# Side-chain swaps in a minibinder against an alphaproteobacterial oxidoreductase

Target, an oxidoreductase from Alphaproteobacteria (possibly one domain of it): MQLLDRTGTKTDVWTRSEGAAIGNLSHALVDWEALPDALRQKARDQRIGVTVPNHIRIAELKLVLRQLSLVSVAFPAFSDGRGFSLAKLIRNHGFTGTLRASGPLIADQFAYALSCGFDEIELPETSAVRQPIEQWLTAARRISHGYQRGYGDSRNILDQRRAARAAAG

Starting design, an 80-residue minibinder: STLEEDLAEIFRLLESGENEAAEDANFDFAYRYGAMPRYPHFVLDLAEAVYAFVNDGEFTLEELREIYRAFVEELRRLEQ

In silico complex, binder last:
Amino acid sequence: MQLLDRTGTKTDVWTRSEGAAIGNLSHALVDWEALPDALRQKARDQRIGVTVPNHIRIAELKLVLRQLSLVSVAFPAFSDGRGFSLAKLIRNHGFTGTLRASGPLIADQFAYALSCGFDEIELPETSAVRQPIEQWLTAARRISHGYQRGYGDSRNILDQRRAARAAAG
Amino acid sequence: STLEEDLAEIFRLLESGENEAAEDANFDFAYRYGAMPRYPHFVLDLAEAVYAFVNDGEFTLEELREIYRAFVEELRRLEQ
Repeated sequence: MQLLDRTGTKTDVWTRSEGAAIGNLSHALVDWEALPDALRQKARDQRIGVTVPNHIRIAELKLVLRQLSLVSVAFPAFSDGRGFSLAKLIRNHGFTGTLRASGPLIADQFAYALSCGFDEIELPETSAVRQPIEQWLTAARRISHGYQRGYGDSRNILDQRRAARAAAG
Repeated sequence: STLEEDLAEIFRLLESGENEAAEDANFDFAYRYGAMPRYPHFVLDLAEAVYAFVNDGEFTLEELREIYRAFVEELRRLEQ
């Protein structure tokens, strides 16, 4: 596995635990099914991250977001759009921790992933060998070319309604 | 079915008050179209708006209709 963000490759500080066995890890990454037990066990200075399948419903995940420092969304294939939709929902429900996309994404998707709220990409070795880090960094800088043209007033309407609500509060 | 047909089905379900079915259709919509380079922003924005309407009480149905009309107009523009 290779971890990267918009600045390049990076060392992963997160350690995958066996089930909820988080021990004294400062940054423990657990599967979704182990999360309740891991959260009950954690010490105050331990950070918990979770790996979630991209078909998880935000209604379940939103209940625990404030207790998480990392959410890693699984991407089974680069053509499956559910992880991008989930990322937007996670951010709109107030998650300010690290948001990771994990799976065989392609470099052309990096700018899109960042725009959805992802901070970093975790790639299988086969994907990392196929597209060197320079392709990813180049793709990130092209955010203004690929998708700058919006769908007109509908996206503005959504943003406008939310902005108006925030201003009234 | 086409993207426009799948979008229209989501809205038919919302108009009839079948909110759980609409959310399921919306989930499949994001699966099928949410990573396609041509449509990603409005597909994801629709998915978010439908979720917020059904689950959070955000947006009125009329506001969702406005979003839907804008998506259909943009979709037709892109297909020219």

The site was rich in basic residues. Binder helix 2 lay against target H55, R57 and R82, while helix 3 crossed target F84, L89 and Y112. The following loop and helix 4 met target Y151, L158, R161, R162 and R165.

All structures and binding effects described here were computed by a predictive model, and none was measured in a laboratory. Each trial applied swaps to the working design, meaning the best binder so far, and was compared with it.

## 1. D56→A/E74→K

Binder D56, in helix 3, grazed target K62 and H93, and E74, in helix 4, rested against target G150 and Y151. The variant was predicted to bind far more weakly. No reliable pose emerged. Removing two acids and adding a lysine may have suited this basic surface poorly, but the two swaps could not be separated.

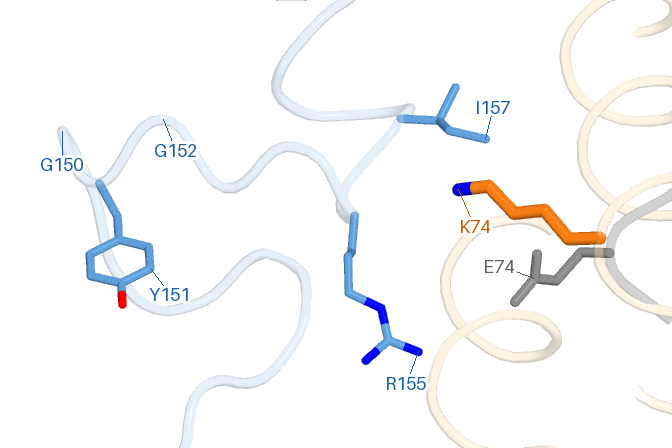
E74→K near target G150, Y151 and R155, with the old side chain gray, the new one orange and target residues blue. Each close-up shows one of several predicted models, with close polar atoms joined by dashes; only those that persist from model to model count as bonds in the text.

## 2. D56→I

This swap changed only binder D56, the marginal neighbor of target K62 and H93. It was expected to hurt binding severely, and the binder could not be placed with confidence. Such light contacts did not explain so large a loss, though an acid near target K62 may have supplied an attraction that neither isoleucine nor alanine could.

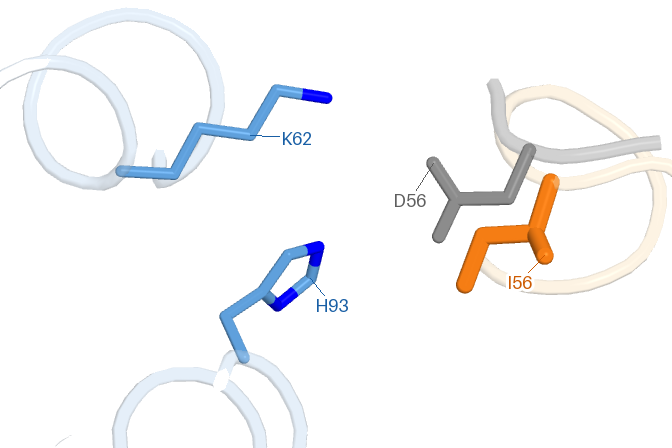
D56→I laid onto the earlier design's pose, beside target K62 and H93.

## 3. F27→Y/E58→D/A70→V

Binder F27, in helix 2, lay against target H55, R57 and R82. The binder's loop residue E58 formed salt bridges with target R162 and R165, while its A70, in helix 4, had no lasting partner. The combination underperformed badly in silico, leaving the pose uncertain. An added hydroxyl, a shorter acid or extra bulk in helix 4 could each have been responsible.

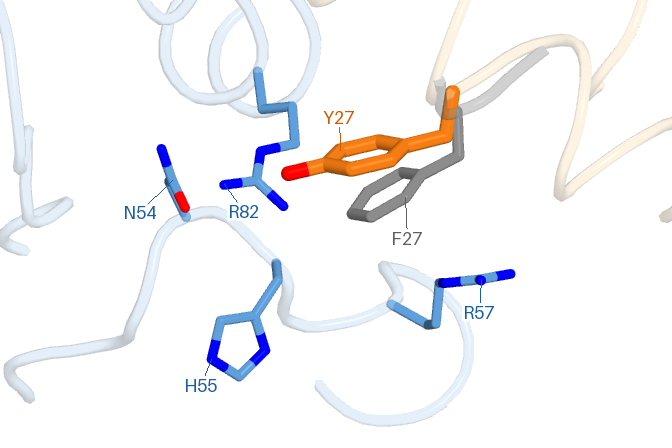
F27→Y overlaid on the earlier pose, with target H55, R57 and R82.

## 4. E20→D

Binder E20, in helix 2, had no steady contact with the target. Shortening it to aspartate was predicted to boost binding, and the swap entered the working design.

D20 formed a salt bridge with target R57, suggesting that the shorter chain held its carboxylate in a more useful place. Contacts also shifted elsewhere: binder D45 traded a hydrogen bond with target Y151 for a salt bridge with target R149, binder L44 reached target C116, and binder A35 left target F84.

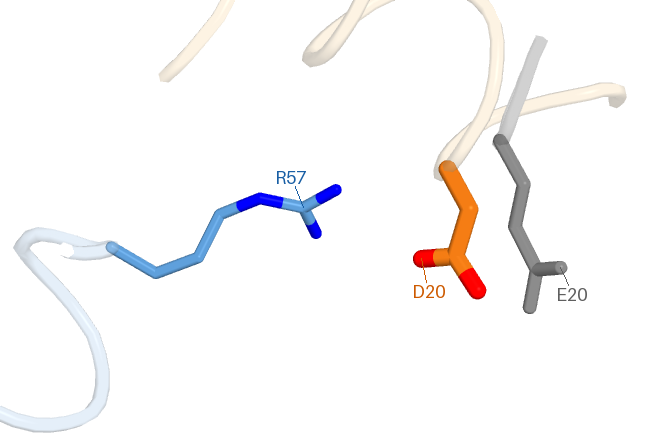
E20→D beside target R57.

## 5. A30→R/Y31→E/H41→K

In binder helix 2, A30 shared a backbone hydrogen bond with target G81 and touched target R82, while Y31 leaned on target D80 and R82. Binder H41, in helix 3, engaged target Y147, Q148 and R149. These swaps were predicted to destabilize the complex greatly, and no dependable pose remained. Possible causes included like charges meeting, with the new arginine near target R82 and the new glutamate near target D80.

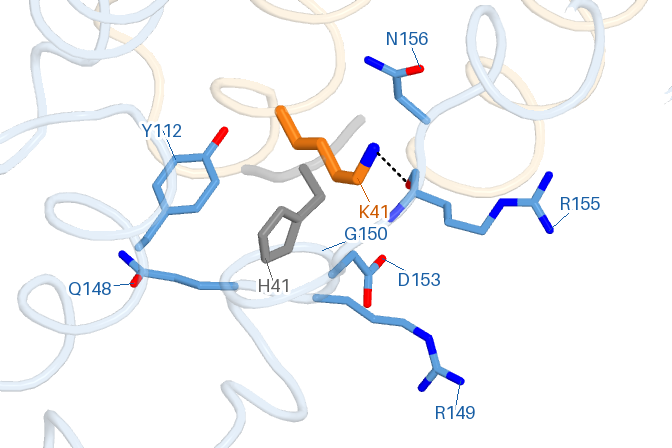
H41→K among target Y112, Q148, R149 and N156.

## 6. P37→V/E58→W/F59→Y

Binder P37, in helix 3, skimmed target G146 and Y147. In the binder's loop, E58 paired with target R162 and R165, and F59 nestled against target L158, R161 and R165. Much weaker binding was predicted for the variant, whose placement was unresolved. Losing the E58 salt bridges was a plausible cause, although no swap was tested alone.

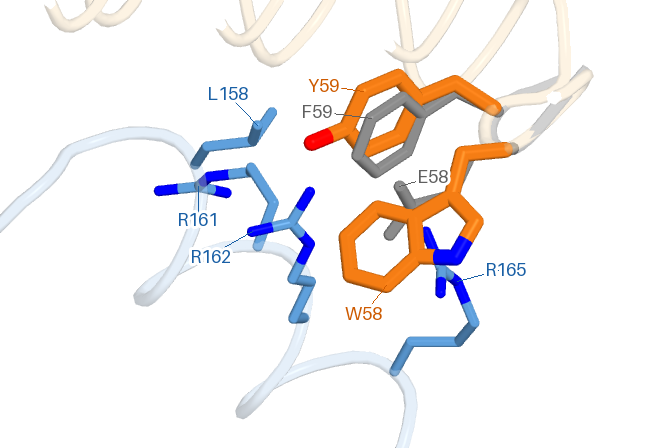
E58→W/F59→Y superimposed on the earlier pose, with target L158, R161, R162 and R165.

## 7. A49→G/N55→H/E74→A

In binder helix 3, A49 brushed target L158 and N55 brushed target A59. Binder E74 now formed a salt bridge with target R149 and touched target I157. Together the swaps were expected to hurt considerably. No trustworthy pose was found. Glycine may have loosened the helix, or removing the acid at position 74 may have cost attraction, as was also possible in trial 1.

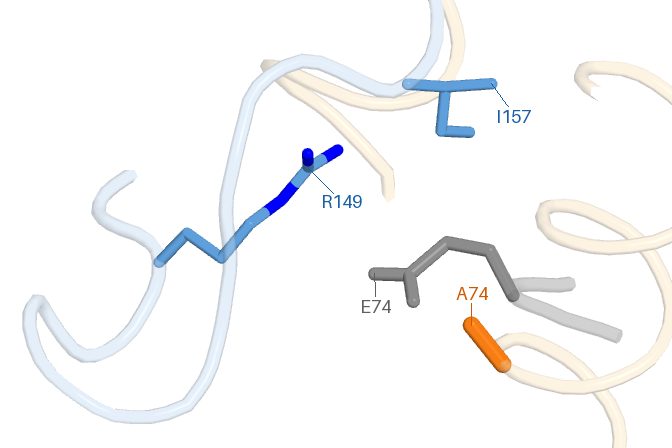
E74→A laid onto the earlier pose, near target R149 and I157.

## 8. D20→E/G34→L/P37→Y

Binder D20 held its salt bridge with target R57. The binder's loop residue G34 lightly touched target G81, F84 and Y112, and its P37 skimmed target G146 and Y147. This set was predicted to diminish binding sharply and gave no clear pose. Undoing trial 4 probably contributed, but the starting design had tolerated E20, so suspicion also fell on the two bulkier side chains.

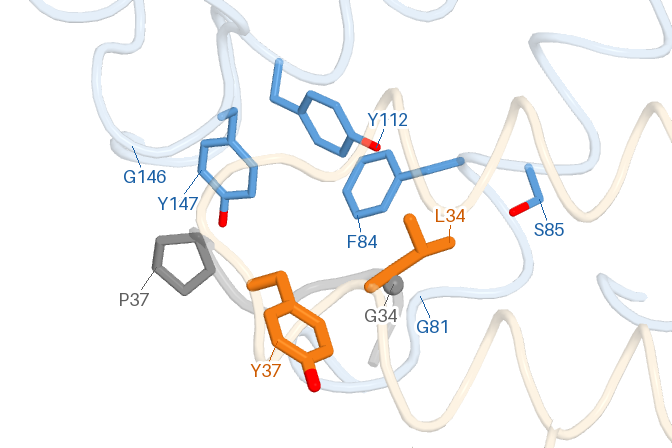
G34→L/P37→Y overlaid on the earlier pose, with target G81, F84, Y112 and Y147.

## 9. R38→P

Binder R38, early in helix 3, made only glancing contact with target G146. The proline variant underperformed the working design by a wide margin in silico. P38 kept that contact, but farther along the helix, binder Y51 lost its packing with target A59 and its hydrogen bonds to target K62 and H93. Proline restricts the backbone and may have altered how the whole helix sat.

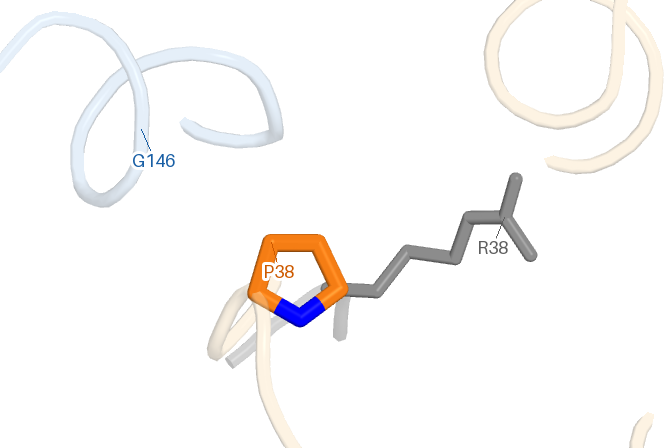
R38→P next to target G146.

## 10. E23→F/A52→I

Binder E23, in helix 2, lay along target R57 and formed a salt bridge with it. Binder A52, in helix 3, just reached target L158 and R162. The pair was predicted to destabilize the complex heavily, with no reliable geometry to inspect. Phenylalanine could not preserve the charge pair, and isoleucine may have crowded its neighbors, so either could have caused the loss.

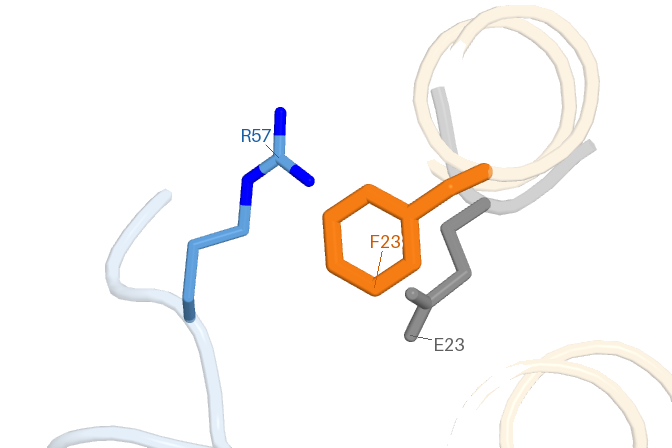
E23→F beside target R57.

## 11. F27→P

The ring of binder F27 rested on target H55 and R57 in the working design. With proline there, the binder was predicted to bind far more weakly and had no well-defined pose. The swap removed both a broad aromatic face and a backbone hydrogen-bond donor, so it probably harmed helix 2 as well as the interface.

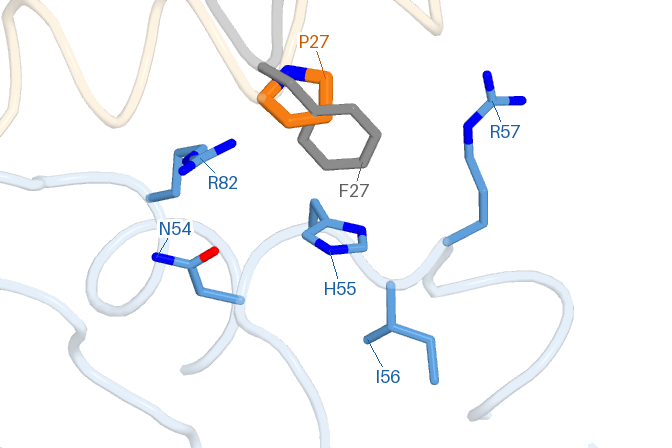
F27→P superimposed on the earlier pose, with target H55, R57 and R82.

## 12. H41→P/Y51→F

Both positions lay in binder helix 3. H41 hydrogen-bonded to the backbone of target Y147 and touched target Q148 and R149. Binder Y51 contacted target I58, A59 and H93, with hydrogen bonds to target K62 and H93. The variant was predicted to bind much more tightly, and both swaps joined D20 in the working design.

Binder P41 settled against target Y147, and binder F51 against target L89. Binder F42 regained contact with target Y151, as did binder A35 with target F84, although binder D45 lost its salt bridge to target R149. Better nonpolar packing may have outweighed the lost polar bonds, but neither swap could be credited alone.

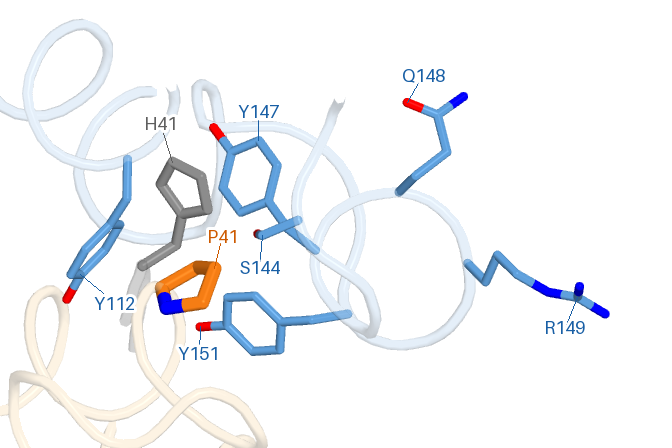
H41→P with target Y147, Q148, R149 and Y151.

## 13. P40→A/E63→D/F71→V

Binder P40, in helix 3, had no persistent target contact. In binder helix 4, E63 paired with target R165 and F71 grazed target Y151. The swaps were predicted to diminish binding greatly.

Even so, binder A40 touched target Y112, and binder D63 formed salt bridges with target R161 and R165, while binder V71 had no steady partner. These contacts did not explain the result. Shrinking F71 may have weakened the binder's own packing.

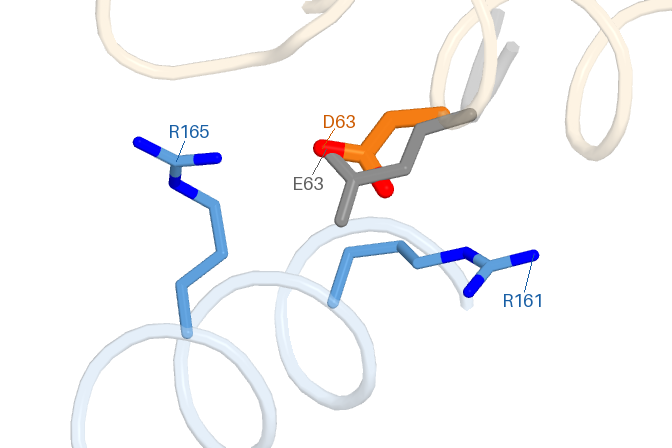
E63→D with target R161 and R165.

## 14. F27→L

Binder F27 now lay against target H55, R57 and R82. Leucine in its place was expected to hurt substantially, and the complex could not be modelled with confidence. Because leucine is hydrophobic and favors helices, the loss suggested a need for the flat ring itself, a shape that packs well against histidine and arginine.

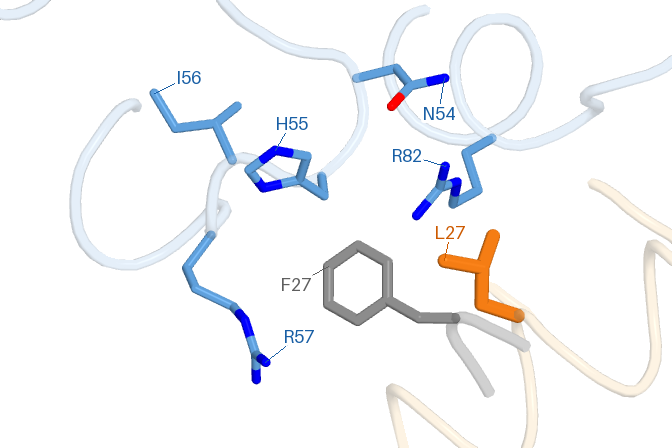
F27→L laid onto the earlier pose, near target H55, R57 and R82.

## 15. F27→L/A30→E

The same replacement of binder F27 was paired with a swap at A30, which touched target R82. This variant strongly underperformed in silico, again without a credible pose. Any attraction between the new glutamate and target R82 apparently failed to make up for the missing ring, and the effect of A30→E alone remained unknown.

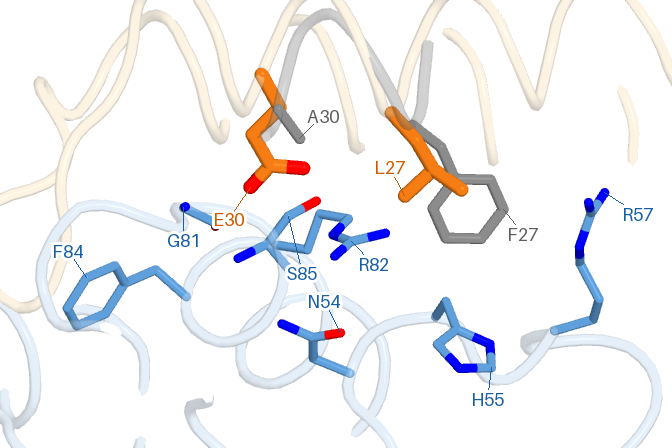
F27→L/A30→E overlaid on the earlier pose, with target H55, R57, G81 and R82.

## 16. P40→M/A49→L/F51→D

Along binder helix 3, P40 lacked a steady partner, A49 touched target L158, and F51 touched target L89. The three swaps were predicted to stabilize the complex, and all were carried into the working design.

Binder M40 lay against target Y112 and made a backbone hydrogen bond to it. Binder L49 kept the contact with target L158, while binder D51 stayed beside target L89 and added packing and a hydrogen bond with target H93. Among other shifts, binder L44 regained target C116 and binder G34 lost a hydrogen bond to target Y112. Fuller hydrophobic packing and a polar partner for the histidine may both have helped, in unknown shares.

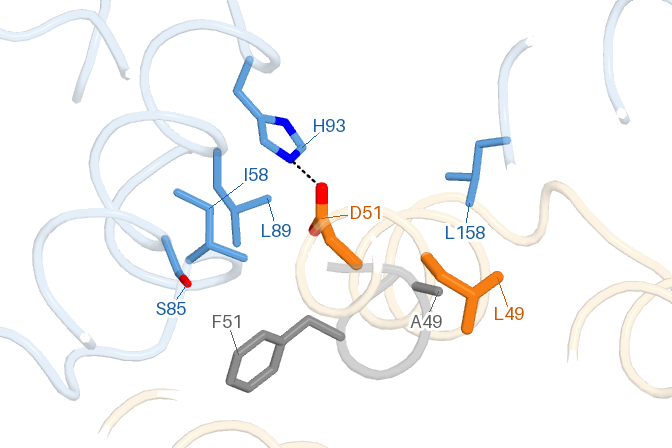
A49→L/F51→D with target L89, H93 and L158.

## 17. A30→Q

Binder A30 touched target R82 and shared a backbone hydrogen bond with target G81. Glutamine left predicted binding essentially unchanged, so the working design kept alanine. Q30 preserved both contacts and added packing and a hydrogen bond with target S85. The cost of ordering and desolvating a flexible polar side chain may have offset that gain.

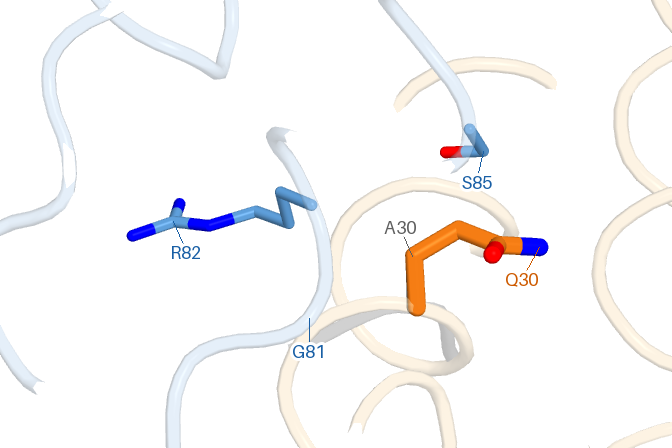
A30→Q beside target G81, R82 and S85.

## The final design and what the target wants

The best design overall came from trial 16: STLEEDLAEIFRLLESGENDAAEDANFDFAYRYGAMPRYMPFVLDLAELVDAFVNDGEFTLEELREIYRAFVEELRRLEQ

It carried E20→D/P40→M/H41→P/A49→L/Y51→D, had a confidently modelled interface, and far outperformed the starting design in silico.

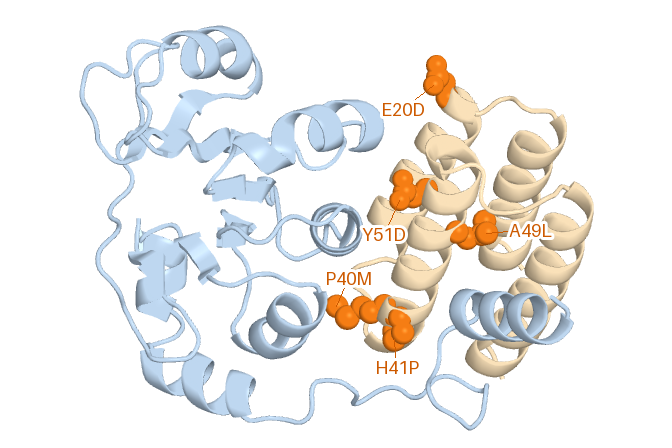
The final complex, with the target pale blue, the binder pale orange and side chains that differ from the start as orange spheres.

The predictions favored acids facing the target's arginines. Binder D20, E23 and D24 gathered around target R57, and binder D45, E58, E63 and E66 paired with target R149, R162, R165 and R161, respectively. Binder position 27 appeared to need phenylalanine against target H55 and R57, since leucine and proline each caused a large predicted loss alone.

Nonpolar packing carried much of the rest. Binder M40, P41 and L44 covered the patch formed by target F84, Y112, C116 and Y147, while binder L49, F59 and F71 surrounded target L158. Binder position 51, beside target L89 and H93, accepted phenylalanine or aspartate, though each was tested only alongside other swaps.

The predictions argued against replacing binder F27, putting isoleucine at D56 or introducing proline at R38 and, less directly, against stripping acids from E23, E58 or E74. They favored keeping that aromatic ring and those acids around a well-packed helix 3, and they did not reward every added hydrogen bond or salt bridge.